# Mutating a minibinder against a bacterial HNH/ENDO VII nuclease

The target was a bacterial nuclease of the HNH/ENDO VII superfamily, or possibly one domain of it.

Target sequence: MSGDQLDIHHVVQAHPGNQVIPNYNRNTAPAIAIPVEEHKLIPTVKGKYSGSPRELLAKDIKDLRKYTKAPNSKIKELINLNKRMYPHSFKK

Starting minibinder, 90 residues: VPPGKKRYNGWIVTAREAPGGRQIINFEPSDDPNEWVRITFEFDRRTGRLIRERVRASPRVYVPESIVRIARRMFRDFIKDYLKELEAQQ

Co-folded model of the target and the binder:
């Protein structure tokens, strides 16, 4: 019924991710599909991003929890995908 | 049991490059490791032309056509943006 239309949302966000994650490619980067109504509420970074990849992931996950009803299991899977795909950016 | 009603939110989307100039994108609506569903589109990386659509699921899981239609729509939207990005690289 409601929420039938889904948008693909990259986490980390593609625009800042491309600036701070080496070898980032939005066409293969991790994403989650969420209802259009939730996606439009998520703040997006525009312009230059000056934080770290880890700060970006933390911000994007906080926003995902705040503005969407994505299940926690899916959010954890998304975090793990970023860490696996970009280990040099997210390892301590 | 009509699956996917509450599971429409939080589909994990992954993609990878494949041999022969292809790319693969996967849509995973279920978060249950015992009742998983994966809808896969394989396409030509240069043109975005669909080569193959696959629906995989764990044994005895029925995948409604409505779920497949949602994935097809997302694939078409993805390809539209993908082609815009390719043109922007020129």
């Amino acid at each position: 019924m409601s929420g039938d239309q889904l948008d693909i949302h990259h986490v980390v966000q593609a625009h800042p991710g491309n600036q701070v994650i080496p070898n980032y490619n939005r066409n293969t980067a991790p994403a989650i599909a969420i209802p259009v109504e939730e996606h439009k509420l998520i703040p997006t970074v525009k312009g230059k991003y000056s934080g770290s990849p880890r700060e970006l992931l933390a911000k994007d996950i906080k926003d995902l929890r705040k503005y969407t009803k994505a299940p926690n299991s899916k959010i954890k899977e998304l975090i793990n995908l970023n860490k696996r795909m970009y280990p040099h950016s997210f390892k301590k | 049991v009509p699956p996917g009603k509450k599971r429409y939110n939080g589909w994990i989307v992954t993609a990878r490059e494949a041999p022969g100039g292809r790319q693969i994108i996967n849509f995973e609506p279920s978060d249950d490791p015992n009742e998983w569903v994966r809808i896969t589109f394989e396409f030509d990386r240069r043109t975005g032309r669909l080569i193959r659509e696959r629906v995989r699921a764990s044994p005895r899981v029925y995948v409604p056509e409505s779920i497949v239609r949602i994935a097809r729509r997302m694939f078409r939207d993805f390809i539209k943006d993908y082609l815009k990005e390719l043109e922007a690289q020129q």

All structures and binding outcomes described here were predicted by computation rather than measured.

## Candidate 1: G10Y+W11F

G10Y+W11F gave a far better predicted binder than the starting design and became the parent. The binder's loop residue G10 had offered only a backbone hydrogen bond to target A33. Tyrosine gave up that bond but lay against target I34, P35, E38, K69, A70, P71 and K74, hydrogen bonding to E38 and the backbone of K69. In the binder's first strand, F11 preserved tryptophan's contacts with target L6 and A33, including a backbone bond to A33.

The binder's helix lost some packing, but an aromatic ring with a polar tip at position 10 probably more than compensated. Neither mutation was tested alone, so the credit belongs to the pair.

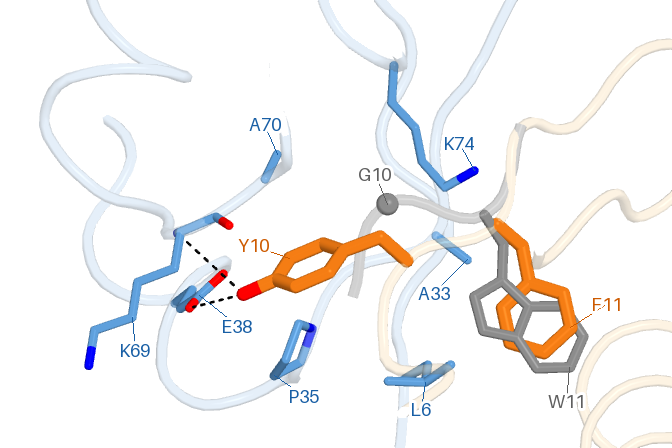
G10Y+W11F near target L6, A33, P35, E38 and K69, with old side chains in gray, new ones in orange and target residues in blue. Only one of the repeated predictions is pictured each time, with dashes for its possible hydrogen bonds; the text goes by what most predictions agree on, which may be fewer bonds.

## Candidate 2: M74F

M74F was predicted to destabilize the complex severely and was rejected. From the binder's helix, methionine had reached target L6 and A33, whereas phenylalanine met I8 instead. Binder N9, Y10 and V13 also lost contact with target P35, K74 and I32, respectively. The rigid ring may have been unable to fit where a flexible chain had.

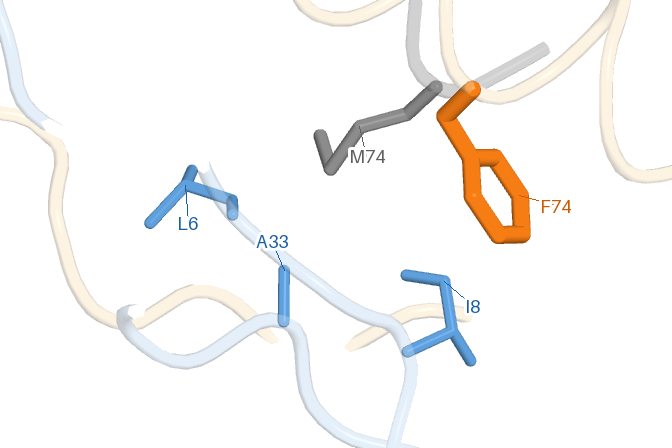
M74F beside target L6, I8 and A33.

## Candidate 3: N9K

N9K was predicted to be neutral, and the parent was retained. Both side chains rested against target P35 from a binder loop, and the added positive charge found no new partner.

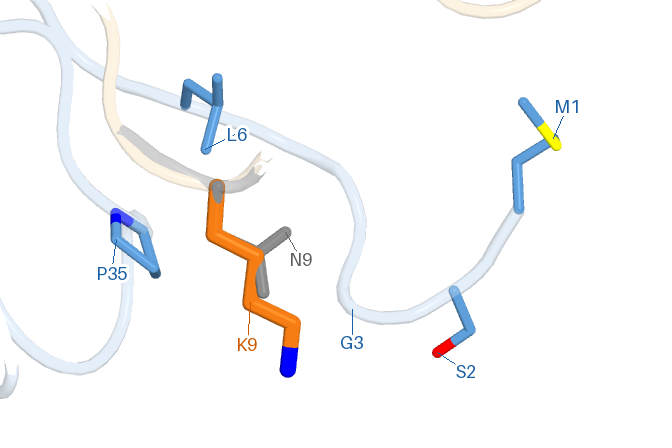
N9K with target P35, L6 and the N-terminal residues M1 to G3.

## Candidate 4: Y8Q+D31N

With Y8Q+D31N, the modelled interface was about as good as the parent's, and neither loop mutation was kept. Binder position 8 only grazed the target in either form. D31 had leaned on target K74, while N31 merely brushed K74 and E77, and the hydrogen bond from binder S30 to target K74 disappeared. New packing of binder V13 against target A33, and relief of the like-charge approach between binder E28 and target E77, may have offset the losses.

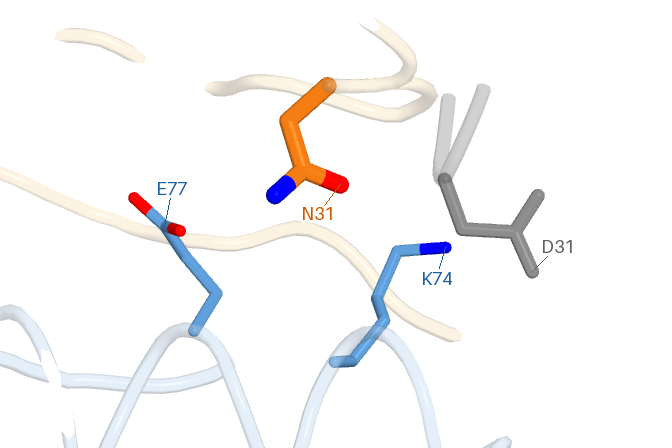
D31N near target K74 and E77, with the old binder superimposed on the new pose.

## Candidate 5: N26D

N26D was expected neither to help nor to hurt and was not carried forward. This position in the binder's second strand made no persistent contact with the target as either an amide or an acid.

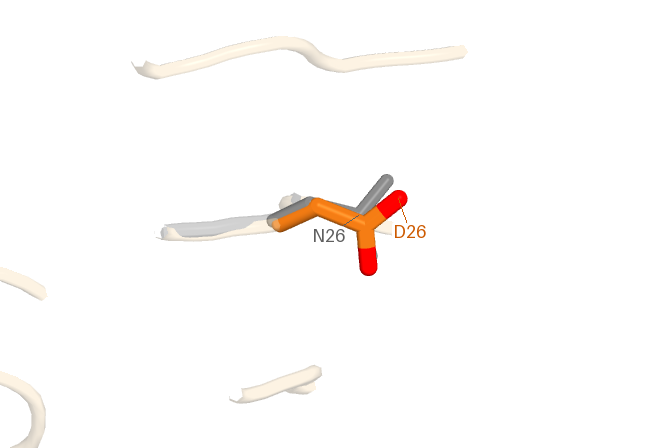
N26D, with no target residue near enough to be drawn.

## Candidate 6: V1M+I67L

V1M+I67L left predicted binding essentially unchanged, so the parent stood. Neither the binder's N-terminal residue nor position 67 in its helix engaged the target consistently, before or after these conservative exchanges.

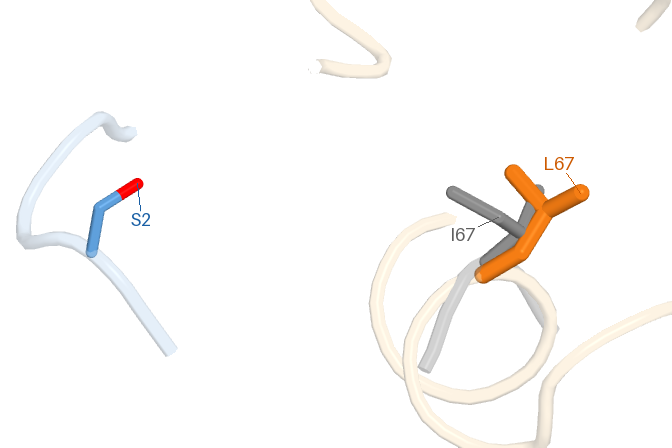
I67L with target S2.

## Candidate 7: Y8S

Y8S produced a predicted binder comparable to the parent and was set aside. The loop tyrosine had skimmed target G3 and L6, and serine only skimmed K74. A backbone hydrogen bond from binder Y10 to target K74 and contact between binder I70 and target L6 appeared without clear benefit. The ring at position 8 seemed dispensable.

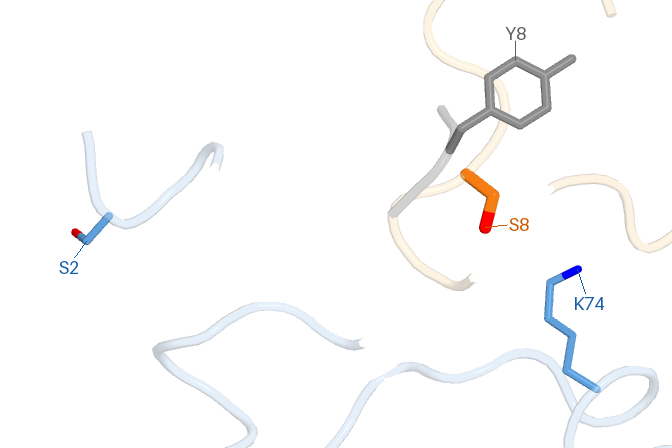
Y8S with target S2 and K74.

## Candidate 8: Y10D+V13Y

Y10D+V13Y was predicted to be strongly deleterious and was discarded. In the parent, Y10 had occupied the site around target P35, E38 and K69, while strand residue V13 had contacted target A31 and I32 and formed a backbone bond with A31. The candidate could not be placed reliably on the target, so its contacts were unknown. Repulsion between aspartate and target E38, or crowding by the larger residue 13, would each be a plausible cause.

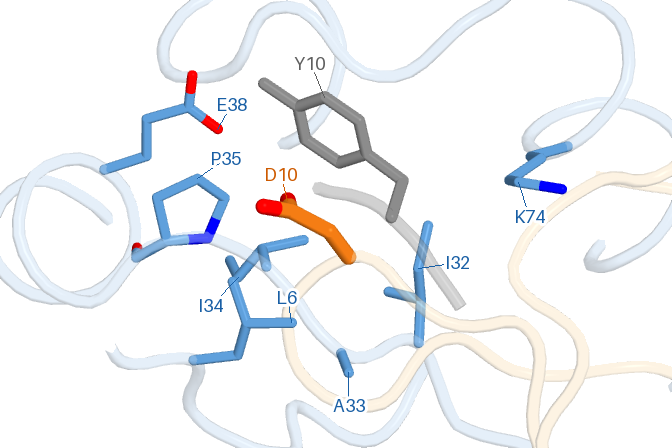
Y10D superimposed on the parent's pose, near target I34, P35, E38 and K74.

## Candidate 9: I70A

I70A had no appreciable effect on the predicted stability of the complex and was not adopted. The helical isoleucine had made only glancing contact with target S2, G3 and L6, and alanine made none that persisted. Binder F78 also lost target I8, apparently at little cost.

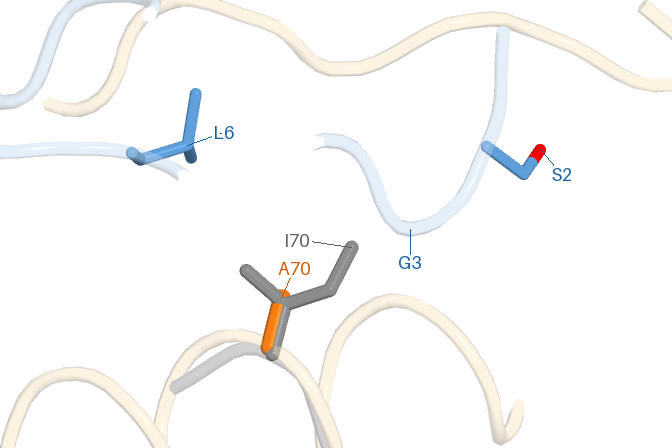
I70A near target S2, G3 and L6.

## Candidate 10: Y10L+V13F

The modelled interface deteriorated sharply with Y10L+V13F, and the parent was kept. The binder shifted, placing L10 against target I32, K74, E77, L78 and L81, without tyrosine's hydrogen bonds. F13 lost the backbone pairing with target A31 and only brushed N27 and T28. Removing the tyrosine, enlarging the strand residue or both could have displaced the binder.

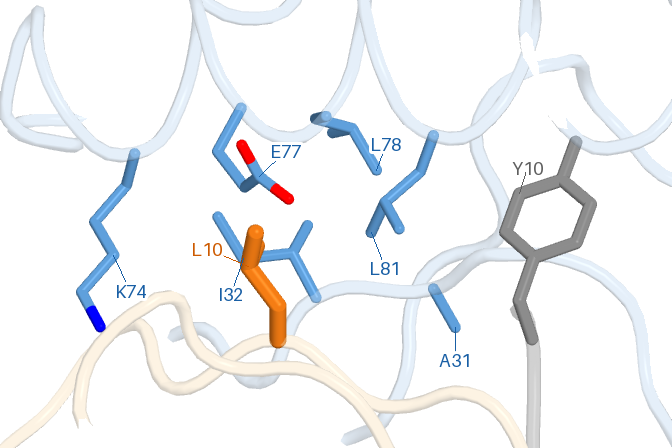
Y10L among target I32, K74, E77, L78 and L81, with the old binder overlaid on the new pose.

## Candidate 11: Y10Q+Y82W

Y10Q+Y82W was a much poorer predicted binder and was dropped. Q10 still reached target A70, P71 and K74, but lost I34, P35, E38 and K69, along with the hydrogen bonds there. Binder N9 also left target P35. In the helix, W82 contacted target N27 just as tyrosine had. The contacts therefore suggested position 10 as the source of the damage, although the pair did not isolate it.

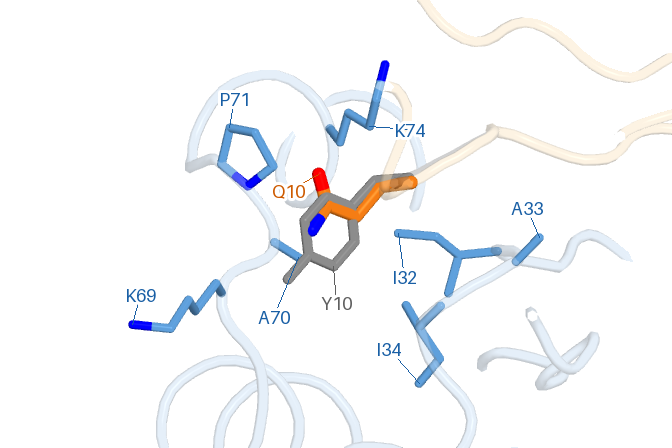
Y10Q near target I34, K69, A70, P71 and K74.

## Candidate 12: E28H

E28H was predicted to be beneficial, and this candidate became the parent, carrying G10Y+W11F with it. E28, in the binder's second strand, had sat close to the similarly charged target E77. Histidine, which is mostly uncharged at neutral pH, made only slight contact with target K74, so the gain probably came from relieving repulsion.

The interface also adjusted elsewhere. Binder V13 gained target I8 and A33, and binder S66 gained target Q5, while binder Y10, Q23 and F27 lost interactions with target K74, N27 and I8, respectively.

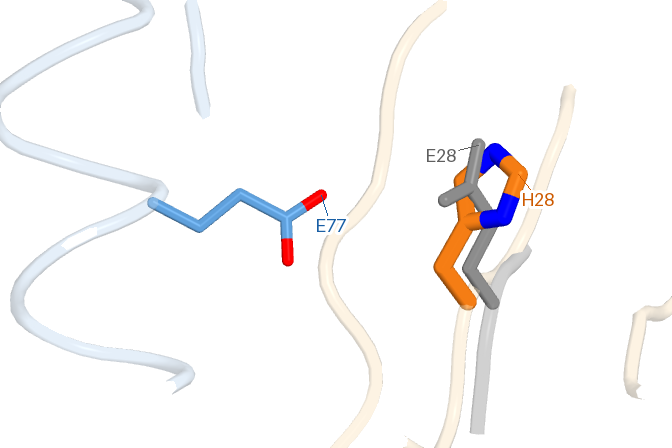
E28H beside target E77.

## Candidate 13: D77L

D77L was expected to hurt binding relative to the new parent and was rejected. The binder's helical D77 had lightly touched target N27, and leucine made equally faint contact with target L6. The pose shifted, pulling binder V13 off target I8 and A33 and binder S66 off target Q5. New hydrogen bonds to target K74 and N27 apparently did not repay that lost packing.

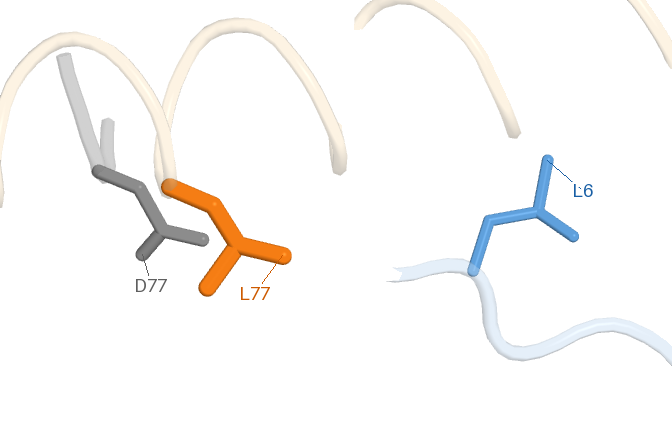
Binder mutation D77L near target L6, with the old binder superimposed on the new pose.

## Candidate 14: V13M

V13M made a poorer predicted binder, so valine stayed. Methionine kept the backbone bond to target A31 and contact with I8 and A31, but lost I32 and A33. Binder F11 no longer rested on target A33, and the salt bridge from binder D31 to target K74 broke, although some contacts formed elsewhere. Compact, β-branched valine favors strand geometry and probably fitted this site better, consistent with the candidates that had placed aromatic residues here.

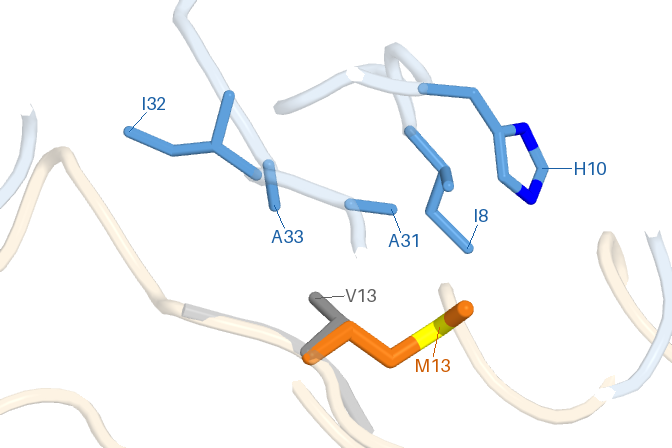
V13M among target I8, H10, A31, I32 and A33.

## Candidate 15: F78Q

The prediction for F78Q was neutral, and the parent remained. Glutamine preserved this helix position's contact with target N27 and added a hydrogen bond to it. Binder P64 and S66 gained contacts around target G3 and D4, while binder N9 lost target P35 and binder R69 lost its hydrogen bond to target Q5. The changes appeared to balance.

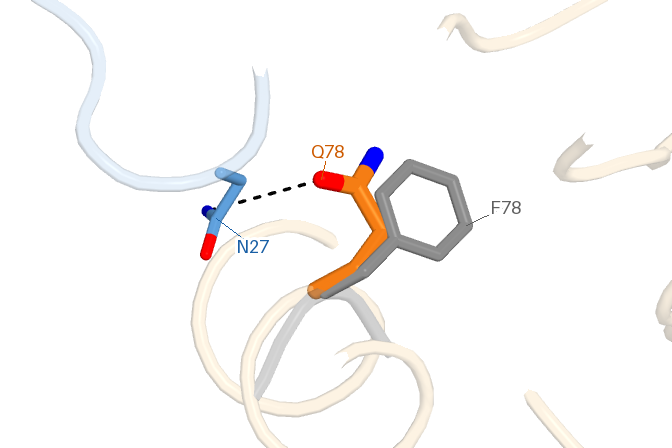
F78Q beside target N27.

## Candidate 16: I12W

I12W was predicted to destabilize the complex and was not kept. From the binder's first strand, isoleucine had bridged target strand residue I32 and helix residues K74, E77 and L78. Tryptophan retained K74 and E77 and reached L81, but lost I32 and L78. Binder F11 and V13 also lost their packing against target A33, suggesting that the bulky indole kept the strand from seating closely.

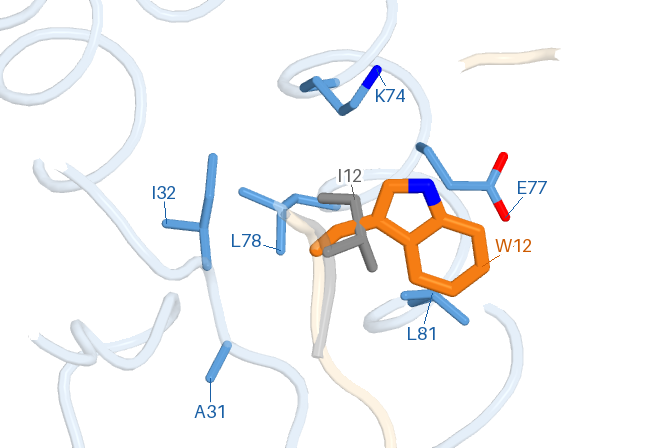
I12W among target I32, K74, E77, L78 and L81.

## Candidate 17: A15S

The modelled interface neither improved nor deteriorated with A15S, which was left out. Alanine, in the binder's first strand, had grazed target N27 and T28, and serine formed a hydrogen bond to the backbone of N27. Such a bond may do little more than replace one made with water.

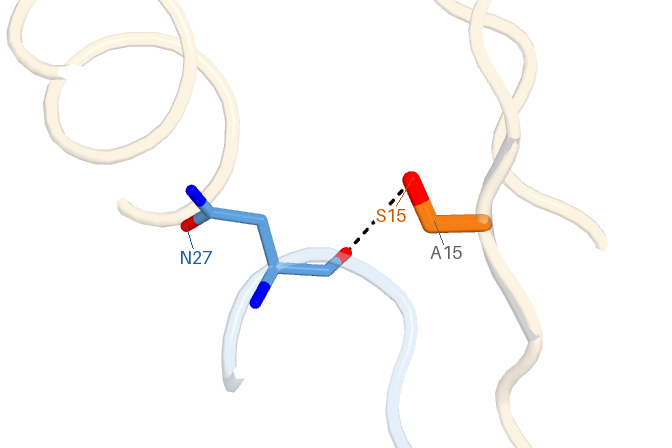
A15S beside target N27.

## Candidate 18: N9S+R69K

N9S+R69K was predicted to be deleterious, and the parent was retained. Serine maintained the loop's contact with target P35, but lysine in the helix lost arginine's hydrogen bond to target Q5. That bond had also vanished in the neutral candidate 15, so it was unlikely to be the whole explanation. Despite some new hydrogen bonds, binder Y10 lost its bond to the backbone of target K69, and binder F11 and V13 lost packing against target A33 and I8, respectively. These losses may have mattered more, but could not be assigned to either mutation.

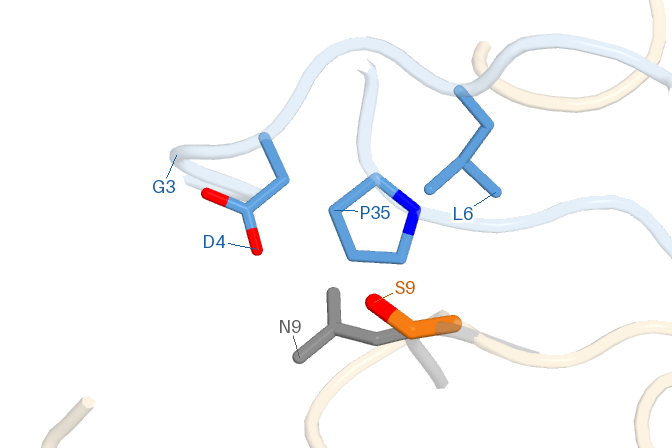
N9S near target G3, D4, L6 and P35.

## Candidate 19: N9K

N9K, now made in the parent containing H28, was again predicted to be neutral and was not adopted. Lysine lay against target P35 as asparagine had, and the other contacts were unchanged.

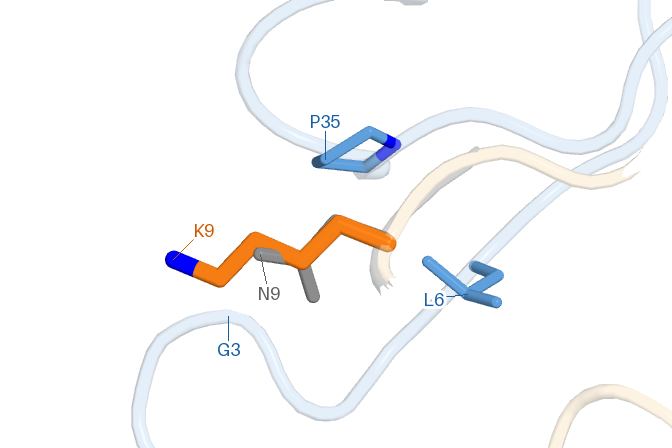
N9K near target G3, L6 and P35.

## The final design and the target's preferences

The best design was candidate 12, carrying G10Y+W11F+E28H. It was a far better predicted binder than the starting design, and its interface was modelled with confidence.

Final sequence: VPPGKKRYNYFIVTAREAPGGRQIINFHPSDDPNEWVRITFEFDRRTGRLIRERVRASPRVYVPESIVRIARRMFRDFIKDYLKELEAQQ

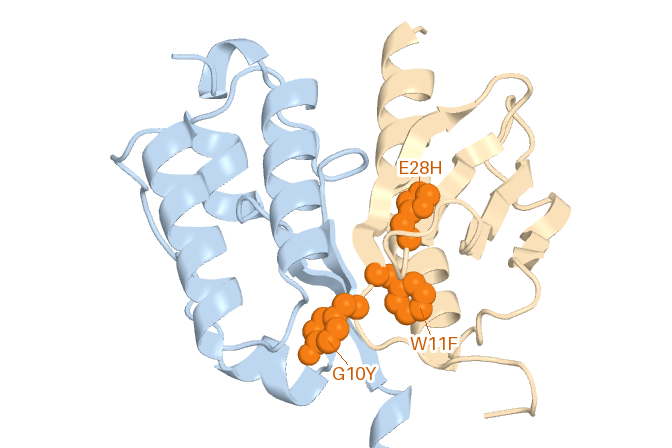
The final complex, with the target in pale blue, the binder in pale orange and side chains that differ from the start as orange spheres.

The predictions favored an interface built on binder positions 10 to 13. Tyrosine at 10 supplied a ring for the site around target I34, P35, A70 and P71, together with hydrogen bonds to E38 and K69. Binder F11 and V13 paired their backbones with target A33 and A31, with the aromatic F11 covering target L6. Compact, β-branched hydrophobic residues suited positions 12 and 13, which together contacted target I8, A31 to A33 and L78. At binder position 28, near target E77, histidine was preferred to glutamate.

Around this core, binder D31 formed a salt bridge with target K74, and the binder's helix ran along target D4 to I8, with flexible methionine strongly preferred to phenylalanine at binder position 74. Binder positions 8, 9, 15, 26, 31, 70 and 78 each tolerated a substitution without predicted gain.

The predictions argued against enlarging binder residues 12 or 13, placing leucine at binder position 77 or combining N9S with R69K. Every candidate that replaced Y10 also fared far worse, though each carried a second mutation. Extra hydrogen bonds to target N27 brought no predicted advantage, and the favored designs kept the tyrosine in its site and the strand closely packed.